Substitutions in a minibinder against a Lachnospiraceae flavodoxin domain-containing protein

Target, a flavodoxin domain-containing protein from Lachnospiraceae: MKISAGKISAGKAVTSDAGSGIMGAGGEMRMDTIIIYGSCYGTTKIYAEALAERMGLHAVPYDRAGNLGGYQKIIYLGGLYAGSVKGLAKTVRKIDPTACRRFTVITVGLADPEDEKYVRNIRTSAGRQIPETLREKSEFYHLRGGIDYARLNFMHRTLMKLLYDQVKKKPLEDQGAETRAIIETYGKKVDFMDMGRLDDLARRLG

Starting binder: MDIAELIKQLVRFLLSEDFDNEDEEKIFEKKVKRIAIALQKGIGDDDFEEKFNENMKEIREIIEKLKRERQ

Backbone model:
């Protein structure tokens, strides 16, 4: 699986102050960067923690993150559901757009992120969750996750059955990447995670 | 109206809403369950789409009200 390097906005390059201004009260390194994540079933959490380990950072779930106004670089990983990134809208409200120099959104979805139309649709819909004040500083990357129907809560599993019954009726030529992913994985335990992609991503974000 | 897209909206609501209160979660799940049952039984009914949209409007209003009461 290939990590998409595309960005919604690449604005001006923001050079990090090589730690000299980021000593913080505790003297700990890496106080200018935080990893935040939104995960329903743990796949996005696994990616976030693995990325954090590679970068020497800690990953914090979005509902336990406090004020983000002290961070210059914010990396958000979120599960992708119907064009929305879990927890993204709530997280951006905590960001100080004047202090933030780089905002990275990494989506984790079931469909193949090499499909260019699918990725374009994600970036359009998820980008609407990002206020204009952050868009020039924002970039997207896309990872593939998985699904385990045995772990879905009852209501989610019920809705997926209804969705599957509807989409399986579509002719093949009308099936986009998301629909094909639903049909191919229905009722199964499928893991498309590629932890090997995190080395390149950590280098790009570091 | 694309029924698959309506179902996707329900999945999004189920997974993207954070409930701090067990009562709120149960209200939301109860409404989603009623819509799911109606979808299974009523897809062929003449007024199915109107009933679906009415239920979705109620769910959105309930969630919006609960969010305002927390502020």
């Amino acid at each position: 699986m290939k990590i998409s390097a595309g960005k919604i906005s690449a604005g001006k390059a923001v050079t990090s102050d090589a730690g000299s201004g980021i000593m913080g009260a505790g003297g700990e390194m890496r106080m200018d960067t935080i990893i935040i994540y939104g995960s329903c079933y743990g796949t996005t959490k696994i990616y976030a923690e693995a990325l954090a380990e590679r970068m020497g950072l800690h990953a914090v779930p979005y509902d336990r993150a406090g004020n983000l106004g002290g961070y210059q670089k914010i990396i958000y990983l979120g599960g992708l559901y119907a064009g929305s990134v879990k927890g993204l809208a709530k997280t951006v409200r905590k960001i100080d757009p004047t202090a933030c120099r780089r905002f990275t959104v990494i989506t984790v979805g079931l469909a193949d992120p090499e499909d260019e139309k699918y990725v374009r649709n994600i970036r359009t819909s998820a980008g609407r969750q990002i206020p204009e004040t952050l868009r020039e500083k924002s970039e997207f990357y896309h990872l593939r996750g998985g699904i385990d129907y045995a772990r879905l809560n009852f209501m989610h599993r019920t809705l997926m059955k209804l969705l599957y019954d509807q989409v399986k009726k579509k002719p093949l030529e009308d099936q986009g990447a998301e629909t094909r992913a639903i049909i191919e994985t229905y009722g199964k335990k499928v893991d498309f995670m590629d932890m090997g992609r995190l080395d390149d991503l950590a280098r790009r974000l570091g | 109206m694309d029924i698959a897209e309506l179902i996707k909206q329900l999945v999004r609501f189920l997974l993207s809403e954070d409930f701090d209160n067990e009562d709120e979660e149960k209200i939301f799940e109860k409404k989603v369950k009623r819509i799911a049952i109606a979808l299974q039984k009523g897809i062929g009914d003449d007024d199915f789409e109107e009933k679906f949209n009415e239920n979705m409007k109620e769910i959105r209003e309930i969630i919006e009200k609960l969010k305002r009461e927390r502020q």

All structures and binding effects here are predicted by computation, not measured in a laboratory.

Does changing the binder's Leu15 to Phe and Ile43 to Leu undermine what the starting design already does well?

Prediction: No, it builds on it, and this variant becomes the parent, the best design so far and the basis for further substitutions. In the first helix, Leu15 touches target Cys40, Tyr81 and His156. Phe15 trades Cys40 for target Leu159 and Met160 and keeps a backbone hydrogen bond to target Lys86. The ring may fill this largely hydrophobic patch better. Loop position 43 loses only a faint contact with target Gln166, but the paired substitutions and a shift in pose leave the credit uncertain.

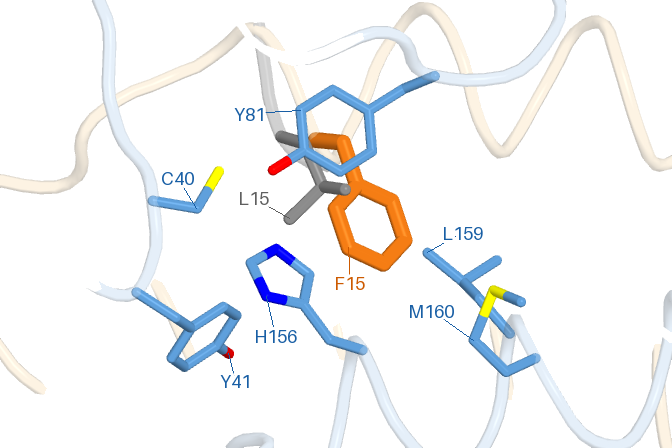
Leu15 to Phe near target Tyr81, His156, Leu159 and Met160, with the old side chain gray, the new one orange and target residues blue. Throughout, dashed lines are the polar contacts of just the one model drawn; the text goes by what most predictions agree on, which may be fewer bonds.

Is changing the binder's Leu10 to Arg likely to strengthen binding?

Prediction: No, it probably weakens it greatly, and the parent stays. Leu10, in the first helix, rests against target Leu159. With arginine the binder sits differently, placing the new side chain against target Phe154 and near the like charge of target Arg157. A charged group seems ill suited to this nonpolar contact.

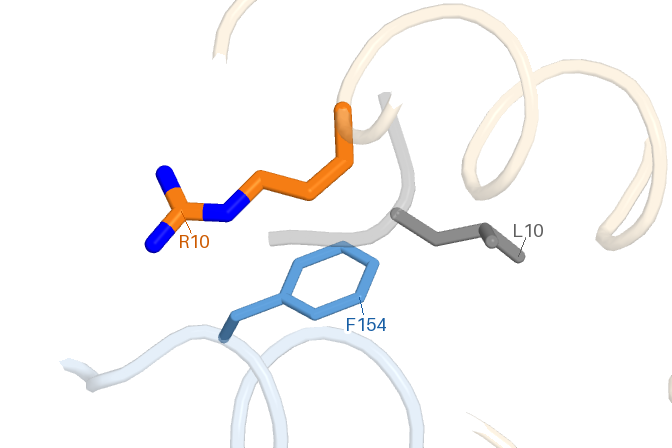
Leu10 to Arg beside target Phe154, with the parent laid onto the variant's pose.

Is the effect on affinity of binder Arg12 to His with Asp18 to Leu enhancing, neutral or detrimental?

Prediction: Strongly detrimental, so neither is kept. In the parent, Arg12 lies against target Ala82 and Ser84 and hydrogen-bonds to the Ala82 backbone. The binder's loop residue Asp18 hydrogen-bonds to target Tyr62 and forms a salt bridge with target Lys86. Leucine's side chain can do neither, which may explain the loss, but the variant has no reliable pose to examine.

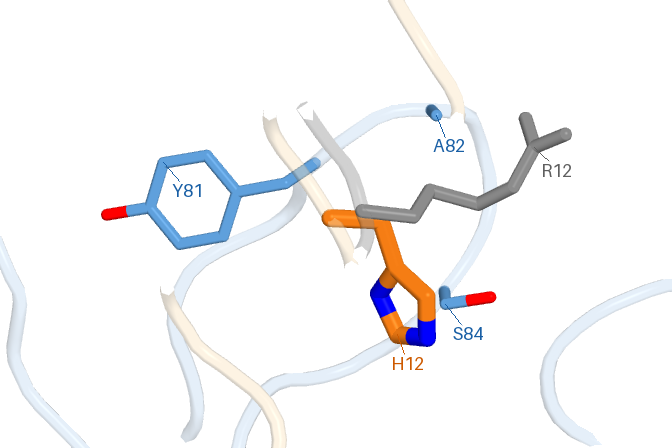
Arg12 to His beside target Tyr81, Ala82 and Ser84.

Would a variant with Ile35 to Val and Ala36 to Asn be a stronger or a weaker candidate for binding?

Prediction: Much weaker, it seems, and the parent stands. In the second helix, Ala36 sits against target Leu162, which Ile35 only grazes. The variant cannot be placed with confidence. A larger, polar asparagine may fit poorly against leucine, though the valine could also contribute.

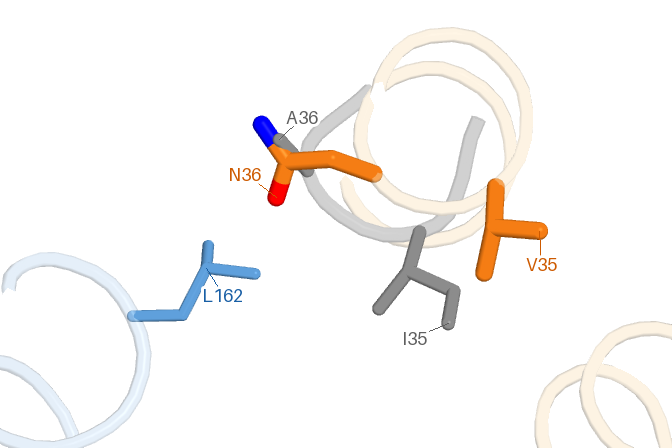
Ile35 to Val and Ala36 to Asn near target Leu162, laid onto the parent's pose.

Is the interaction likely to be reinforced by binder Lys8 to Asn and Leu10 to Trp?

Prediction: No, it is likely to be badly undermined, and both are dropped. The parent's Lys8 lies along target Ala82 and Leu163, while its Leu10 meets target Leu159. Asparagine may be too short or tryptophan too bulky, but no dependable bound structure emerges to settle it.

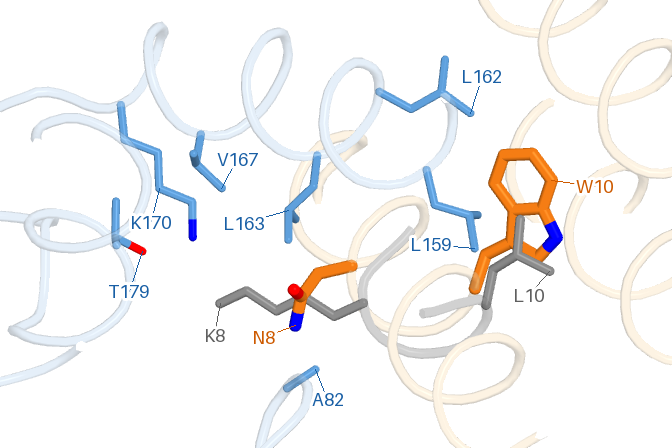
Lys8 to Asn and Leu10 to Trp near target Ala82, Leu159 and Leu163, laid onto the parent's pose.

Do Leu14 to Ala and Glu29 to Ala undermine what the parent does well?

Prediction: No, the variant keeps pace, though it does not replace the parent. Position 14, in the first helix, loses target Leu159 but gains a backbone hydrogen bond to target His156. Position 29, in the second, loses target Phe154, and both still touch target Met155. New contacts from binder Ile7 to target Gln166 and binder Leu39 to target Leu162 may compensate.

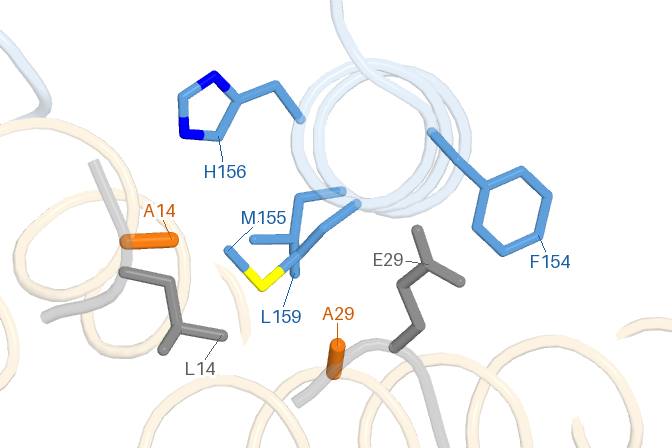
Leu14 to Ala and Glu29 to Ala with target Phe154, Met155, His156 and Leu159.

Are binder Val11 to Trp and Phe15 to Tyr likely to strengthen binding?

Prediction: No, they probably weaken it sharply, and neither is kept. Val11 touches target Ala82, whereas Trp11 also spreads over target Tyr81, His156, Leu159 and Met160, the patch Phe15 occupies in the parent. Tyr15 lies against target Cys40 and Lys86 instead. Two large rings a helical turn apart may be competing for one site.

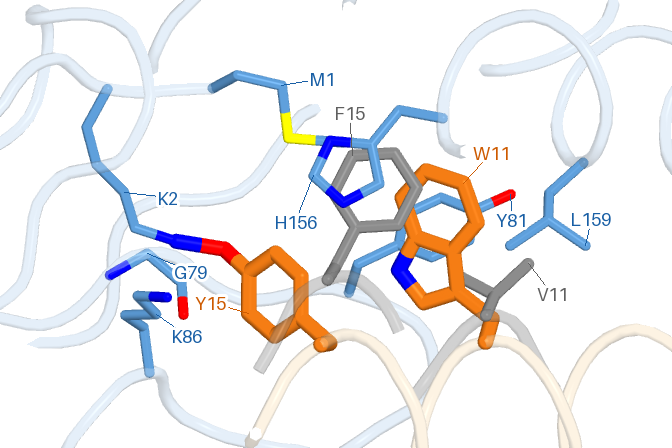
Val11 to Trp and Phe15 to Tyr with target residues including Tyr81, Lys86, His156 and Leu159.

Would the Gln40 to Asn variant be a stronger or a weaker binder?

Prediction: Stronger, it seems, and it becomes the parent. This second-helix side chain keeps its amide and shortens by one carbon. Neither version makes lasting contact with the target, so the contacts do not explain the gain.

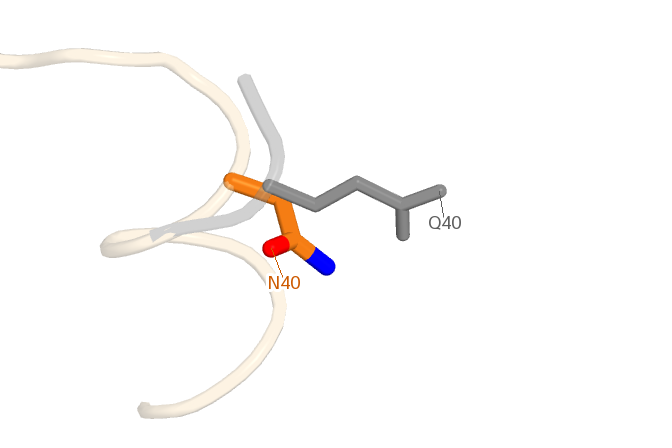
Gln40 to Asn, with no target residue close enough to be drawn.

Is the interaction likely to be reinforced by binder Lys33 to Ala?

Prediction: No, it is likely to be severely undermined, so the lysine stays. Lys33, in the second helix, leans on target Phe154, and the alanine variant finds no convincing pose. Lysine may matter through that contact or through its effect on the binder itself.

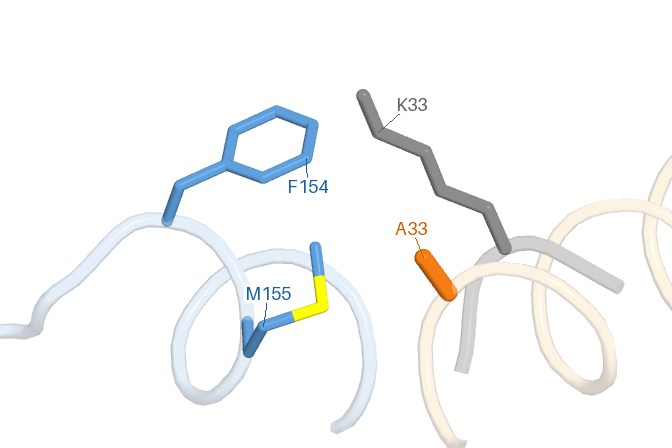
Lys33 to Ala beside target Phe154 and Met155.

Do Arg12 to Leu and Leu14 to Phe undermine the parent's fit to the target?

Prediction: Yes, heavily, and both are discarded. Leucine cannot reproduce the arginine side chain's hydrogen bond to target Ala82, and phenylalanine may crowd target Met155 and Leu159, where Leu14 sits. With the variant's placement uncertain, neither substitution can be singled out.

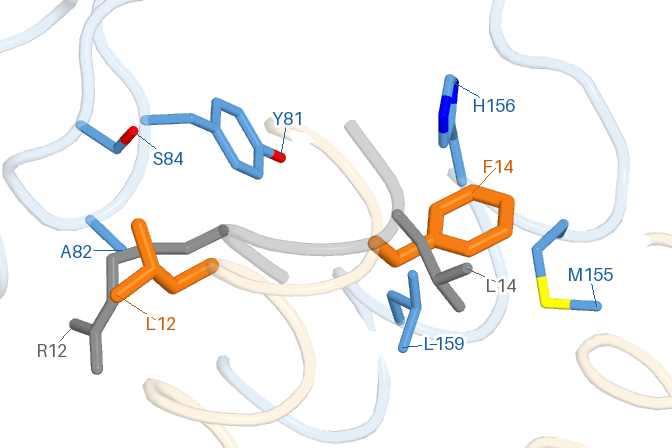
Arg12 to Leu and Leu14 to Phe near target Ala82, Ser84, Met155 and Leu159.

Are binder Ile3 to Lys and Ala4 to Leu likely to strengthen binding?

Prediction: Yes, likely, and both are carried forward. At the start of the first helix, Ile3 rests on target Gln166 while Ala4 hardly reaches the target. Afterwards Lys3 only brushes Gln166, and Leu4 packs against target Gln166 and Val167. Binder Lys8 also leaves target Leu163 and the like charge of target Lys170. Position 4 may be the better place for a large hydrophobic group.

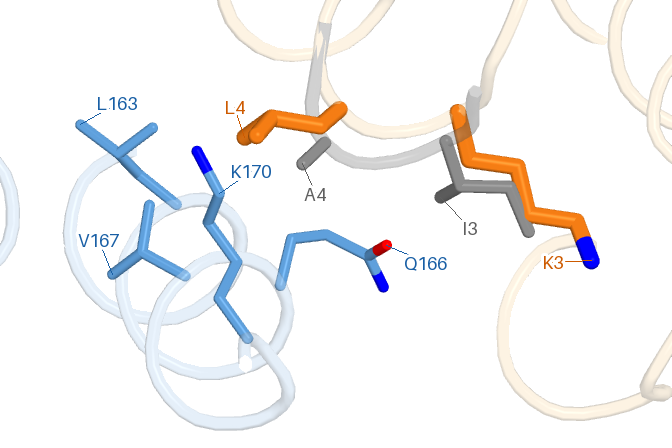
Ile3 to Lys and Ala4 to Leu with target Leu163, Gln166, Val167 and Lys170.

Are binder Val11 to Leu and Glu29 to Leu enhancing, neutral or detrimental to affinity?

Prediction: Detrimental, and the parent is retained. Position 11 keeps target Ala82 but exchanges target Tyr81 and Leu163 for Leu159, while position 29 loses target Phe154. Binder Phe15 also loses target Leu159 and Met160. As with tryptophan, extra bulk at 11 may displace that ring, though neither is tested alone.

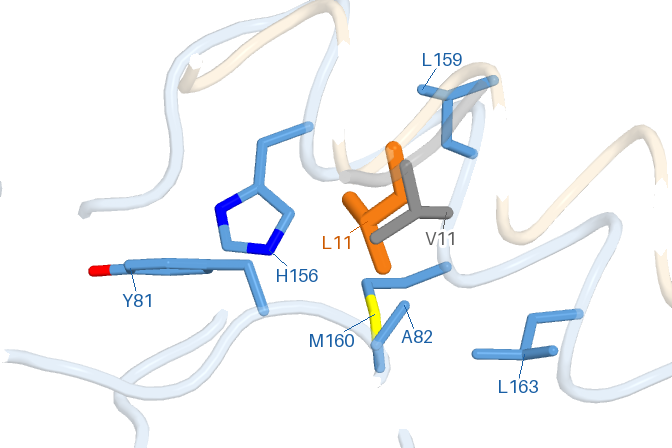
Val11 to Leu among target Tyr81, Ala82, Leu159, Met160 and Leu163.

Would a variant with Asp2 to Thr, Arg12 to Gly and Glu17 to Val be a stronger or a weaker candidate?

Prediction: Stronger, it seems, and it is the new parent. Gly12 gives up the hydrogen bond to target Ala82 and only skims that loop, so the arginine is dispensable here. Binder loop positions 2 and 17 have little or no target contact before or after. A new backbone hydrogen bond between binder Ser16 and target Tyr62 may help, but no single substitution can claim the gain.

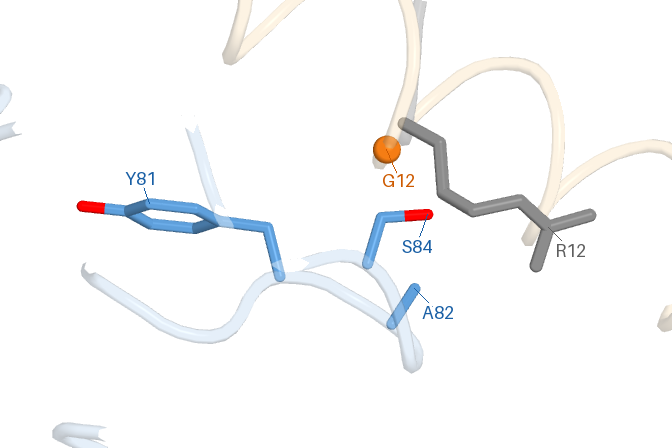
Arg12 to Gly beside target Tyr81, Ala82 and Ser84.

Is the interaction likely to be reinforced by binder Glu25 to Arg?

Prediction: No, it is likely to be greatly undermined, and the glutamate stays. Glu25, in the second helix, lies against target Asn153 and hydrogen-bonds to it, whereas the longer, oppositely charged arginine scarcely touches it. Binder Phe19 also loses target Met155, and binder Val32 loses target Thr158, suggesting that the hydrogen bond helps seat this region.

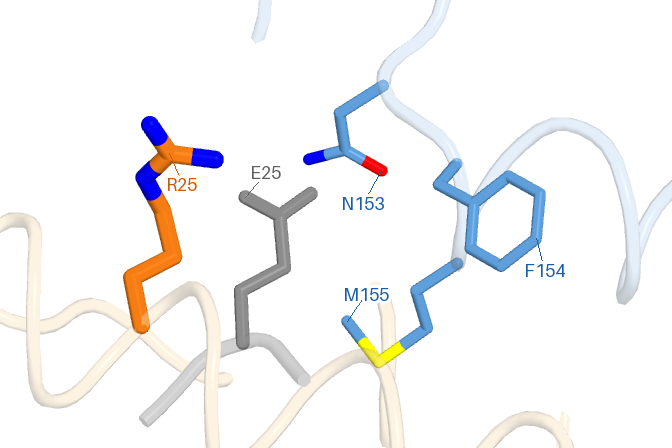
Glu25 to Arg near target Asn153, Phe154 and Met155.

Does Leu14 to Val undermine what the parent already does well?

Prediction: Yes, severely, and it is not kept. Valine still touches target Met155 and Leu159, but binder Val11 and Phe15 both lose target Leu159. Since the smaller alanine is tolerated in an earlier pair, size alone seems an unlikely cause. Valine's branching next to the backbone may disturb the helix.

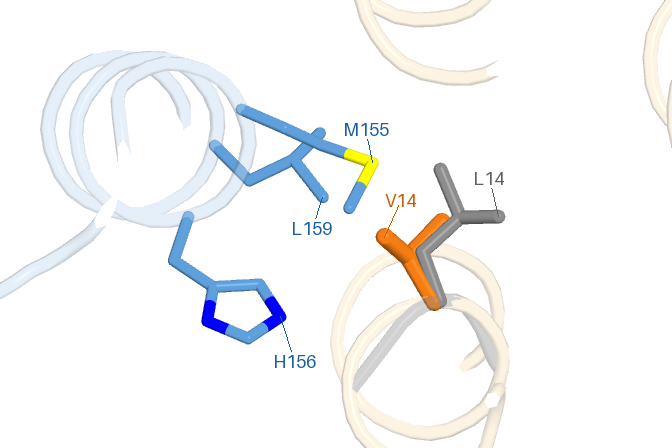
Leu14 to Val with target Met155, His156 and Leu159.

In the current parent, is Lys33 to Ala enhancing, neutral or detrimental to affinity?

Prediction: Detrimental, so the parent is unchanged. Here Lys33 has no persistent target contact, while Ala33 does reach target Phe154, so losing that contact cannot explain both results at this position. The cost may be indirect, as binder Val11 loses target Leu159 and binder Ser16 loses its bond to target Tyr62.

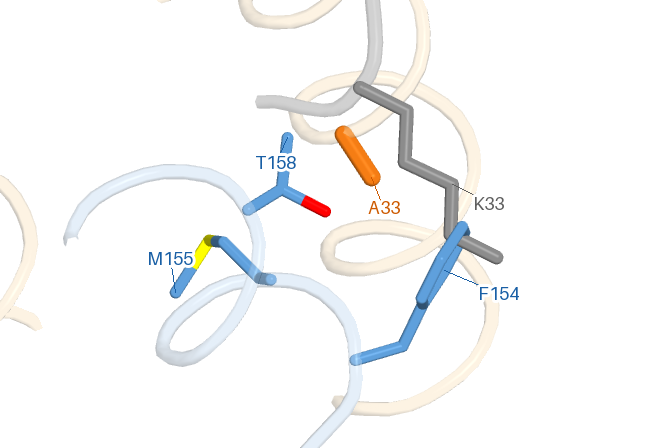
Lys33 to Ala near target Phe154, Met155 and Thr158, with the parent laid onto the variant's pose.

Would a variant with Leu14 to Ala and Asp46 to Pro be a stronger or a weaker binder?

Prediction: Far weaker, it seems, and neither is adopted. Ala14 again keeps target Met155 and trades target Leu159 for a backbone hydrogen bond to target His156. Position 46 stays off the interface, but proline could disrupt the third helix. The parent has changed since alanine was tolerated, so either substitution may be responsible.

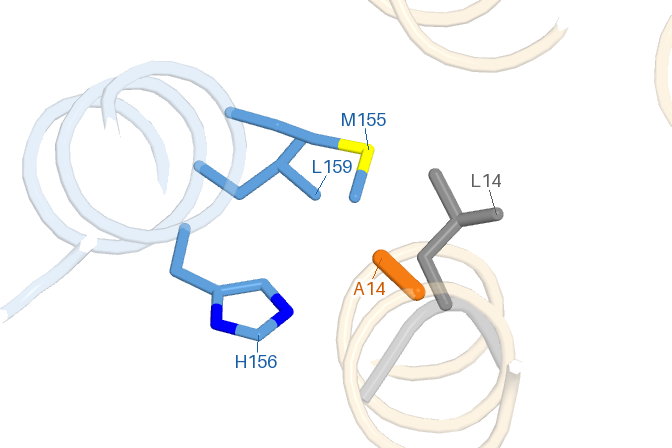
Leu14 to Ala beside target Met155, His156 and Leu159.

The best design overall carries Thr2, Lys3, Leu4, Gly12, Phe15, Val17, Asn40 and Leu43, and is predicted to be far better than the start, with a confidently modelled interface: MTKLELIKQLVGFLFSVDFDNEDEEKIFEKKVKRIAIALNKGLGDDDFEEKFNENMKEIREIIEKLKRERQ

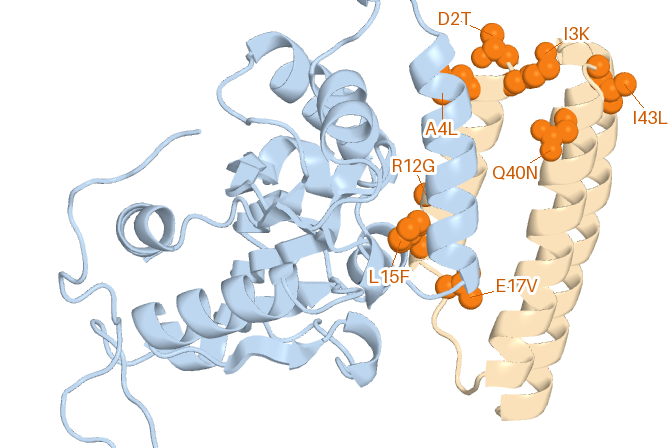
The final complex, with the target pale blue, the binder pale orange and side chains that differ from the start as orange spheres.

What does this target want from a binder?

The predictions favor a hydrophobic face against the target helix that runs through Met155, Leu159, Leu162, Leu163 and Gln166. Binder Leu4, Ile7, Leu10, Val11 and Leu14 supply it from the first helix, and Val32, Ala36 and Leu39 from the second. They also favor phenylalanine at binder position 15, among target Tyr81, His156, Leu159 and Met160, with a compact neighbour at 11. At the edges, acidic side chains appear to suit, with binder Asp18 meeting target Tyr62 and Lys86, and binder Glu25 meeting target Asn153. Binder Lys33 and Asn40 are preferred for reasons the contacts leave unclear.

In the binder, the predictions disfavor arginine at 10 or 25, valine at 14 and alanine at 33. Less certainly, because these come only in pairs, they argue against larger side chains at 10, 11, 14 or 36, leucine at 18 and proline at 46.